Client: The target is a bacterial plasmid stabilization protein, with this sequence: MKVRLEMTRPALKDLARLDRITRERVVAALERLTQHPETVDLKKLEGTTDIWRYRVGDWRVILRFDREKGILYVLHVKHRREAYRG

The starting minibinder is: QEVDVNFSADDPDGFGELILLIALLGASVPSDNVEEELELIRDAAIENAGGDEEKMNSPSAKKGMDAARRILEAAAAQ

The two are predicted to dock like this:
């Protein structure tokens, strides 16, 4: 019944490349996703079965939802100009 | 599997799945008022649709809201 958030190695690498202020904003946004999911801007990427995009200002958090396991994986953190199309 | 909802091919934008995902995440947060949570989910979905309330009348959105209710009621009963 619960969904938990799990960071992947690529996502941790993406976070490490951000400046400190941006990284703190993205981390806070990930906390908001788990605490207040009704307040976040989520969209499913077209052409995928399980890839989601979470918009955080100029940044995009790419997520994979494994419904069977109840895990939401953070795959990448990209600037909106660098985000991949689904 | 704790939730078994089939949205079929008439949810190409994942709108019904969005509602389901928000509810699943919200089930981890304590709540005394399922109806209030459902209204918040509805508002979030409409805002995601750019304010297009008509998307809530789609079969996928109705399936999503029905599943959300079941999820939140089960969480409240624990």
């Amino acid at each position: 019944m619960k969904v938990r958030l799990e960071m992947t190695r690529p996502a941790l690498k993406d976070l490490a490349r951000l400046d400190r202020i941006t990284r703190e904003r993205v981390v806070a946004a990930l906390e908001r996703l788990t605490q207040h999911p009704e307040t976040v801007d989520l969209k499913k990427l077209e052409g995928t079965t399980d890839i989601w995009r979470y918009r955080v200002g100029d940044w995009r958090v790419i997520l994979r939802f494994d419904r069977e396991k109840g895990i939401l994986y953070v795959l990448h953190v990209k600037h909106r100009r660098e985000a991949y199309r689904g | 599997q704790e939730v078994d909802v089939n949205f079929s091919a008439d949810d190409p934008d994942g709108f019904g799945e969005l509602i389901l995902l928000i509810a699943l995440l919200g089930a981890s947060v304590p709540s005394d008022n399922v109806e209030e949570e459902l209204e918040l989910i509805r508002d979030a979905a409409i805002e995601n649709a750019g304010g297009d309330e008509e998307k809530m009348n789609s079969p996928s959105a109705k399936k999503g809201m029905d599943a959300a209710r079941r999820i939140l009621e089960a969480a409240a009963a624990q």

Consultant: All the structures and binding outcomes here are computational estimates, and none has been measured.

Client: With the starting design as the reference, is the binder substitution I22Q an improvement or a regression for binding?

Consultant: A predicted regression. Ile22, in the binder's first helix, rests against the target's Pro37 and Glu38. With glutamine there, no reliable bound arrangement emerges. A polar amide is probably a poor replacement for a hydrocarbon side chain beside a proline ring.

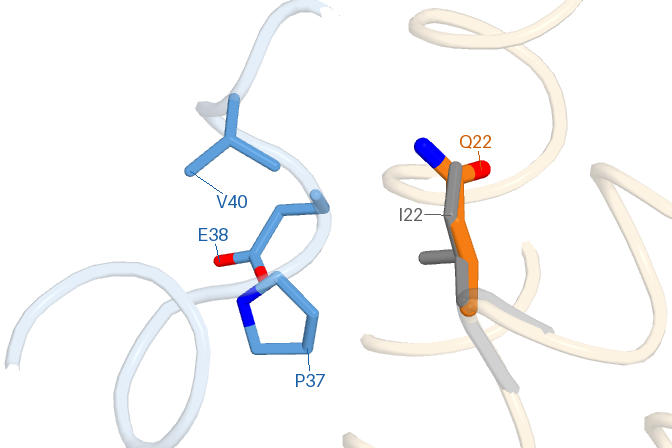
I22Q near target Pro37, Glu38 and Val40, with the old side chain in gray, the new one in orange and target residues in blue. In every panel, a dashed line is a polar contact in that particular model; the text goes by what most predictions agree on, which may be fewer bonds.

Client: Is L25F an upgrade over the reference?

Consultant: No, it's a predicted downgrade. Leu25, also in the first helix, nestles among the target's Val3, Leu33, Pro37 and Leu72, whereas the mutant's placement is uncertain. Phenylalanine is hydrophobic too, so I suspect its rigid ring is too bulky for this cluster.

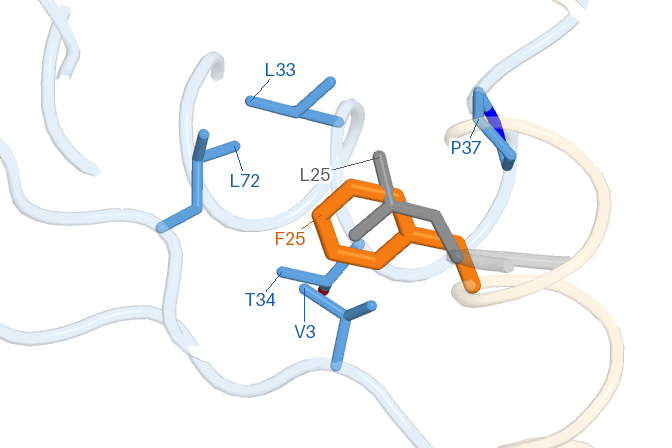
L25F among target Val3, Leu33, Thr34, Pro37 and Leu72.

Client: How would binding shift if the binder took on N48I?

Consultant: It is expected to weaken. Asn48, in the binder's second helix, hydrogen-bonds to the backbone of the target's Leu42. An isoleucine side chain cannot make that bond, which may be why the mutant has no dependable docked position.

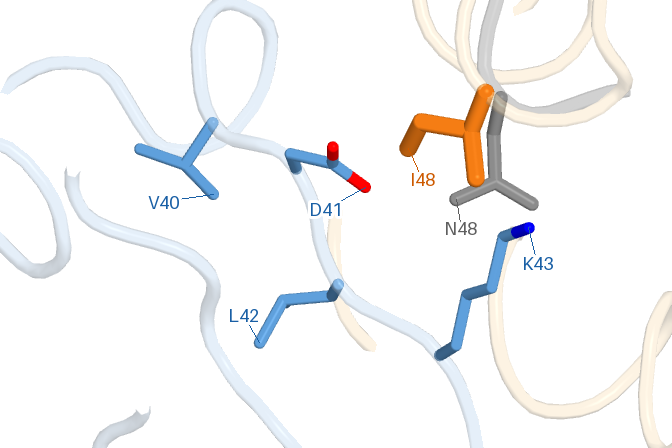
N48I laid onto the reference pose, beside target Val40, Asp41, Leu42 and Lys43.

Client: Is A27E likely to make the binder stickier?

Consultant: No, it's predicted to be less sticky. Ala27, in the first helix, only grazes the target's Met1, and the glutamate mutant cannot be placed with confidence. A longer, charged side chain may be awkward there, but so faint a contact doesn't really explain the loss.

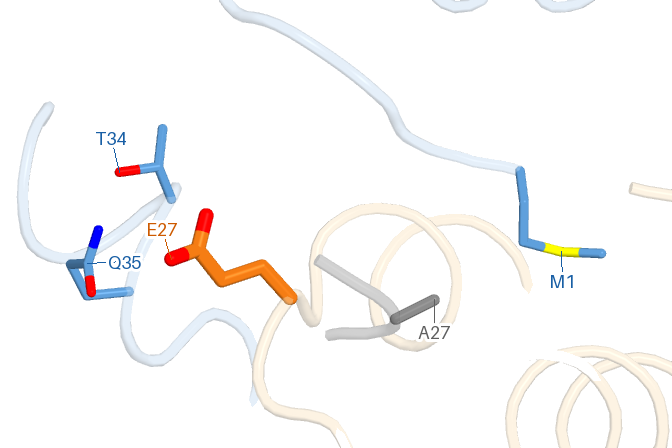
A27E laid onto the reference pose, near target Met1, Thr34 and Gln35.

Client: Could L18F give the binder a tighter hold?

Consultant: Yes, the modelled hold is tighter. Leu18, in the first helix, lies against the target's Leu42 and Trp52, and phenylalanine keeps those partners. Its broad aromatic ring plausibly covers the leucine and tryptophan more fully. This mutant becomes the reference, so Phe18 is carried forward.

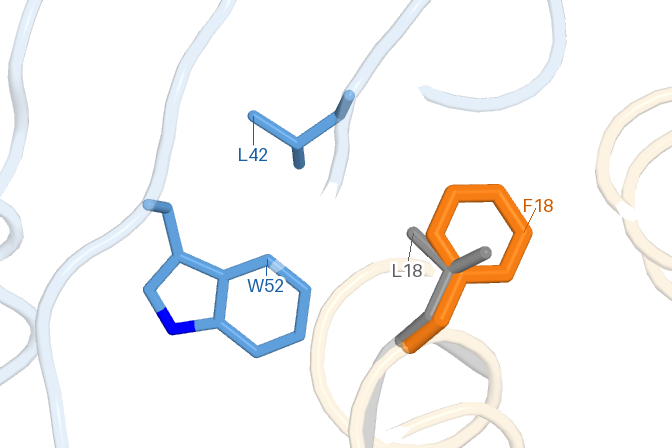
L18F beside target Leu42 and Trp52.

Client: Does L24Q improve on that reference or fall behind it?

Consultant: It falls far behind in predicted binding. Leu24, in the first helix, meets the target's Met1, Val3 and Phe65, all nonpolar. The glutamine mutant finds no convincing fit, probably because its amide would give up water without gaining good hydrogen-bond partners.

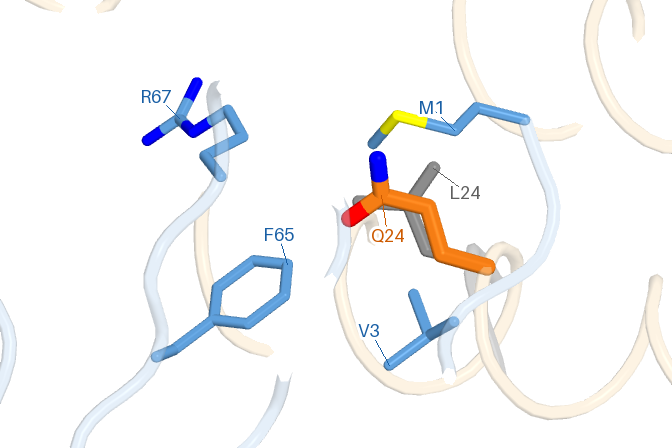
L24Q near target Met1, Val3, Phe65 and Arg67.

Client: Would L24N be an upgrade?

Consultant: No, it's a large downgrade in the predictions. Asparagine is close to leucine in size, yet the contacts with the target's Met1, Val3 and Phe65 again give way to an uncertain complex. Together with glutamine, this suggests that the patch disfavors a polar amide at either length.

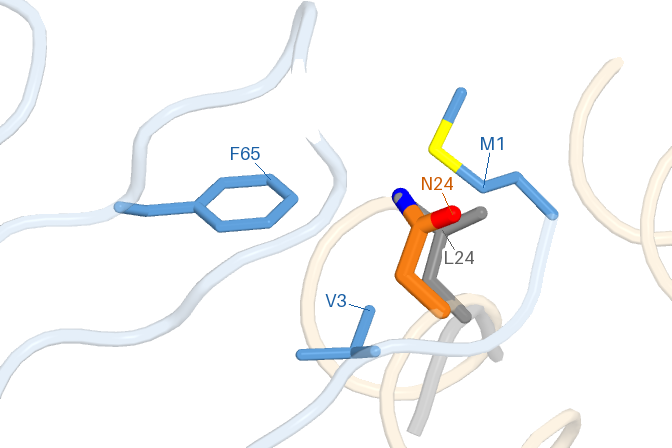
L24N near target Met1, Val3 and Phe65.

Client: What happens to binding with I22K?

Consultant: It is predicted to weaken sharply. Lysine might seem a natural partner for the target's Glu38, but it costs the packing of Ile22 against that residue and Pro37, and no trustworthy pose results. As with glutamine, the likely reading is that this position needs compact nonpolar contact.

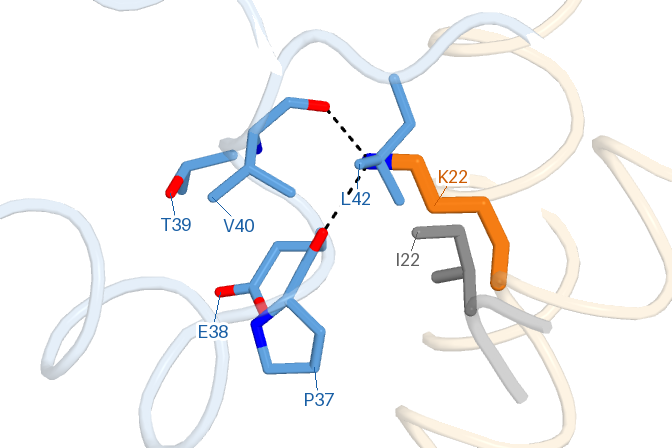
I22K near target Pro37, Glu38, Thr39, Val40 and Leu42.

Client: Might L24F make the binder stickier?

Consultant: No, it is expected to be far less sticky. Phenylalanine preserves the greasy character that Leu24 offers the target's Met1, Val3 and Phe65, but the binding geometry still becomes unclear. All three replacements fare badly, so the site seems to need leucine's shape as well as its hydrophobicity.

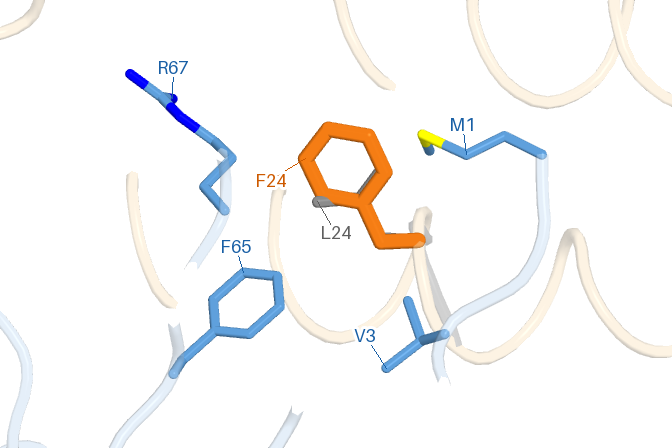
L24F near target Met1, Val3, Phe65 and Arg67.

Client: Could L25P tighten the hold?

Consultant: No, the computed hold is much looser, and the mutant has no well-defined position on the target. Proline lacks leucine's reach toward the target's Val3, Leu33, Pro37 and Leu72. It also has no backbone amide hydrogen, so it may distort the helix that supplies most of the interface.

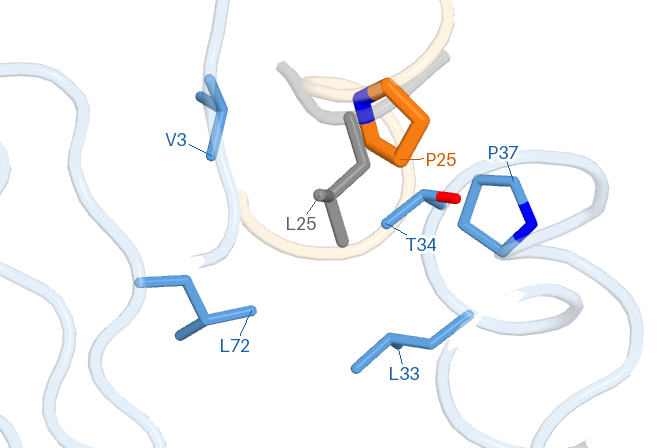
L25P laid onto the reference pose, among target Val3, Leu33, Thr34, Pro37 and Leu72.

Client: Is A44M an improvement or a regression?

Consultant: A large predicted regression. Ala44, in the second helix, sits against the target's Glu38 with only a methyl group. Methionine leaves the docking unresolved, and I infer that there is too little room for a long side chain.

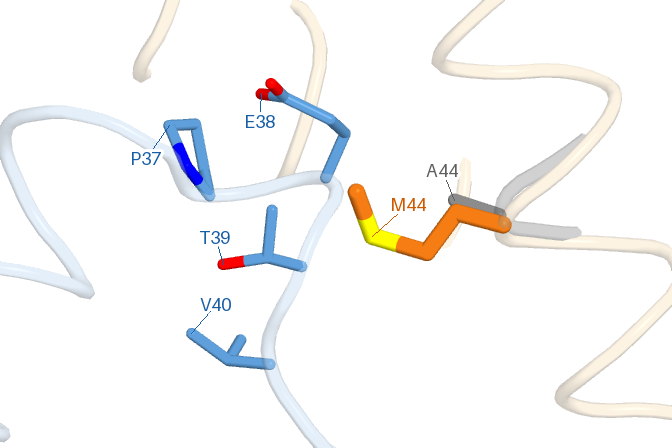
A44M laid onto the reference pose, near target Pro37, Glu38, Thr39 and Val40.

Client: Does L21V count as an upgrade?

Consultant: No, it's modelled as a steep downgrade. In the reference, Leu21 reaches from the first helix to the target's Leu42, Trp52 and Phe65, while the mutant lacks a credible bound pose. Valine is shorter and branches next to the backbone, so it may both leave a gap and destabilize the helix.

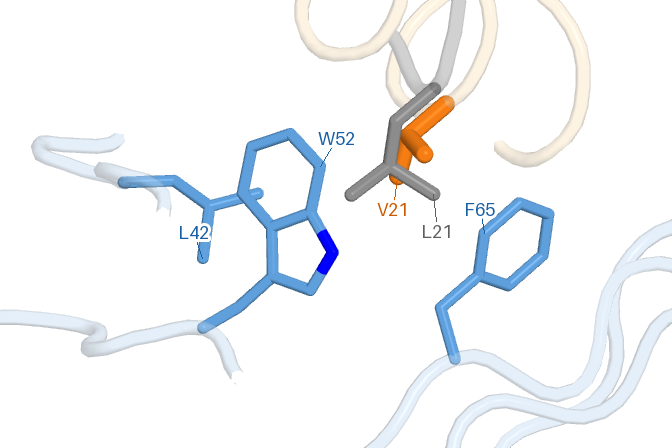
L21V facing target Leu42, Trp52 and Phe65.

Client: How would binding respond to L40V?

Consultant: The prediction is that it weakens. Leu40, in the second helix, leans on the target's Glu38, and with valine the complex is no longer predicted reliably. Even a charged residue has a hydrocarbon stem to pack against, and valine may be too short to reach it.

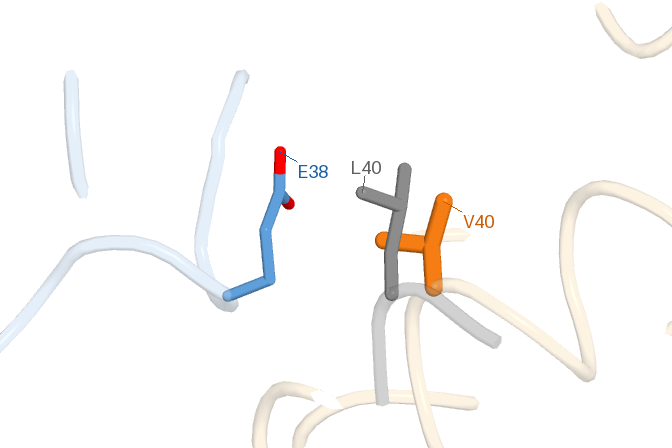
L40V beside target Glu38.

Client: Is the binder likely to be stickier with G14A?

Consultant: No, it's computed to be much less sticky. Gly14 lies in the loop before the first helix and only brushes the target's Lys44 and Trp52, yet adding a methyl group leaves the pose in doubt. Those light contacts don't account for it. Perhaps the loop needs glycine's backbone freedom, or there is no space for a side chain.

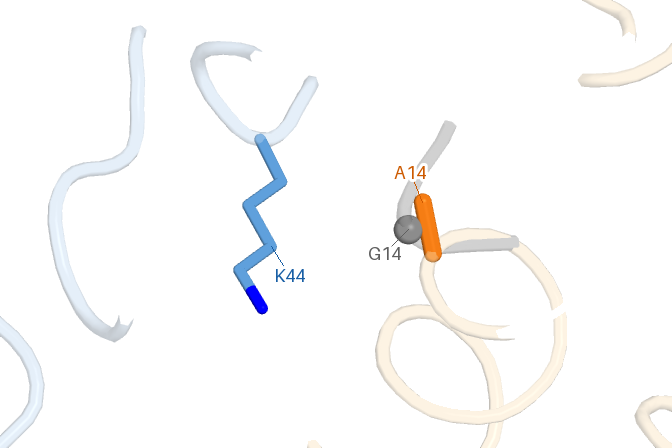
G14A near target Lys44.

Client: Could G14M give a tighter hold?

Consultant: No, a far looser one is expected. Methionine could in principle extend glycine's faint contact with the target's Lys44 and Trp52, but no stable arrangement is predicted. Small and large side chains both do badly, which points to a need for glycine itself.

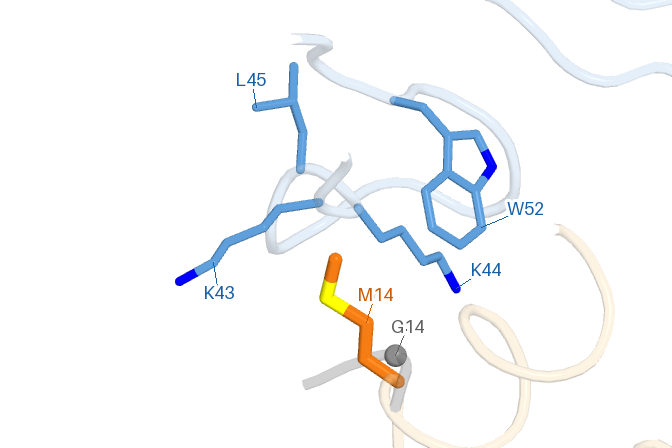
G14M laid onto the reference pose, near target Lys43, Lys44, Leu45 and Trp52.

Client: For binding, is A44G a step forward or back?

Consultant: A predicted step forward. Ala44 presses on the target's Glu38, whereas glycine hardly meets it. Less contact doesn't by itself explain a gain, and glycine usually costs helix stability. Given the methionine result, though, this spot may be crowded, and removing the methyl may let the proteins settle together. The reference now carries both L18F and A44G.

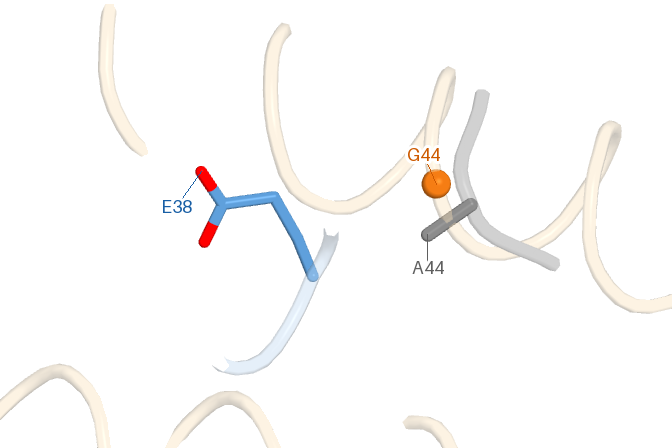
A44G beside target Glu38.

Client: Is G26K an upgrade over this reference?

Consultant: Yes, a large predicted upgrade. Gly26, in the first helix, makes only glancing contact with the target's Pro37. Lysine lies against that proline and forms a salt bridge with the target's Glu38, although the binder's Leu25 loses contact with the target's Leu33.

The gain probably comes from a hydrocarbon stem and a charged tip each finding a suitable partner, perhaps helped by lysine's greater preference for helices. Unlike I22K, this adds a charge while keeping Ile22 in place. G26K joins the reference.

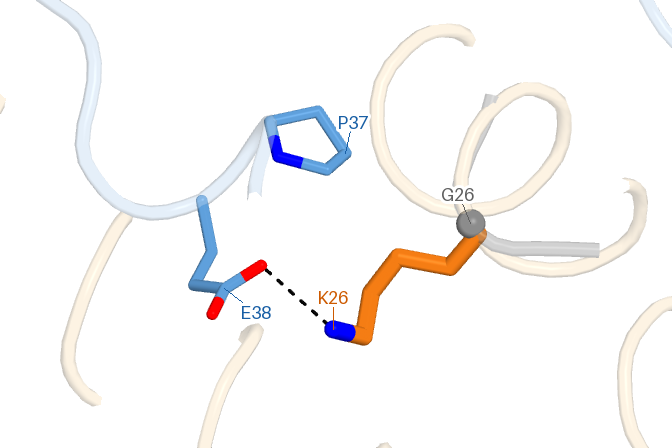
G26K beside target Pro37 and Glu38.

Client: How would binding shift with D13E?

Consultant: It is predicted to weaken. Asp13, in the loop before the first helix, is just within reach of the target's Lys44. Glutamate keeps the negative charge but makes no consistent contact with the target. So little contact is lost that the cause is unclear, though aspartate may suit the loop's shape better. The reference keeps Asp13.

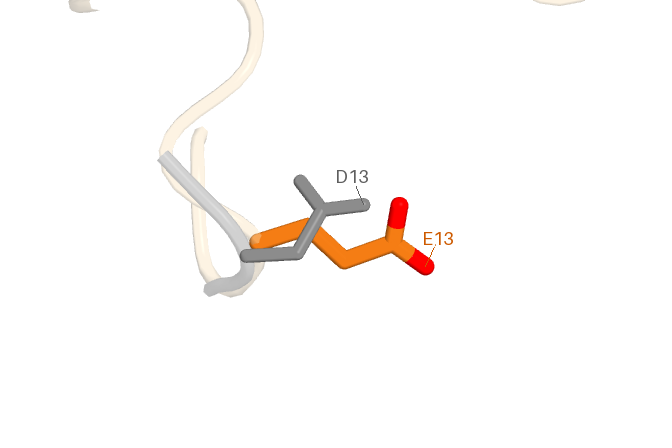
D13E, with no target residue close enough to be drawn.

Client: Which design comes out best overall?

Consultant: The one combining L18F, A44G and G26K. It has a confidently modelled interface and is predicted to bind far better than the starting design.

Its sequence is: QEVDVNFSADDPDGFGEFILLIALLKASVPSDNVEEELELIRDGAIENAGGDEEKMNSPSAKKGMDAARRILEAAAAQ

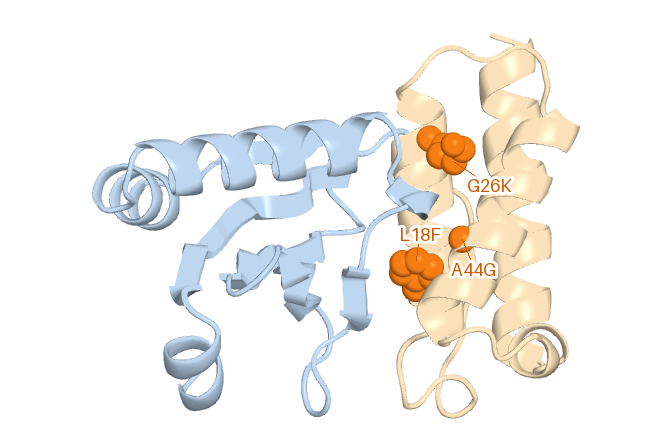
The whole final complex, with the target in pale blue, the binder in pale orange and the side chains that differ from the start as orange spheres.

Client: What does this target want from a binder?

Consultant: The predictions favor a closely fitted hydrophobic face on the binder's first helix. Phe18 covers the target's Leu42 and Trp52, Leu21 meets its Trp52 and Phe65, and Ile22 rests on its Pro37 and Glu38. Leu24 lies on the target's Met1, Val3 and Phe65, and Leu25 on its Val3, Pro37 and Leu72. An aromatic ring helps at binder position 18, while leucine is preferred over every replacement tried at 21, 24 and 25.

Around that face, the predictions favor well-placed polar groups: Lys26 paired with the target's Glu38, and Asn48 bonded to the backbone of its Leu42. The final model also has a salt bridge from the binder's Glu17 to the target's Lys44, and hydrogen bonds from the binder's Ser28 to the target's Val3 backbone and from its Val5 backbone to the target's Arg67. The binder's Leu20 packs against that arginine too, but none of these last positions is tested by a substitution.

Elsewhere on the binder, the predictions favor glycine at 14 and 44, leucine at 40 and aspartate at 13. They argue against polar side chains at 22 and 24, phenylalanine at 24 and 25, proline at 25, shortening the leucines at 21 and 40, glutamate at 27, and added bulk at 14 or 44.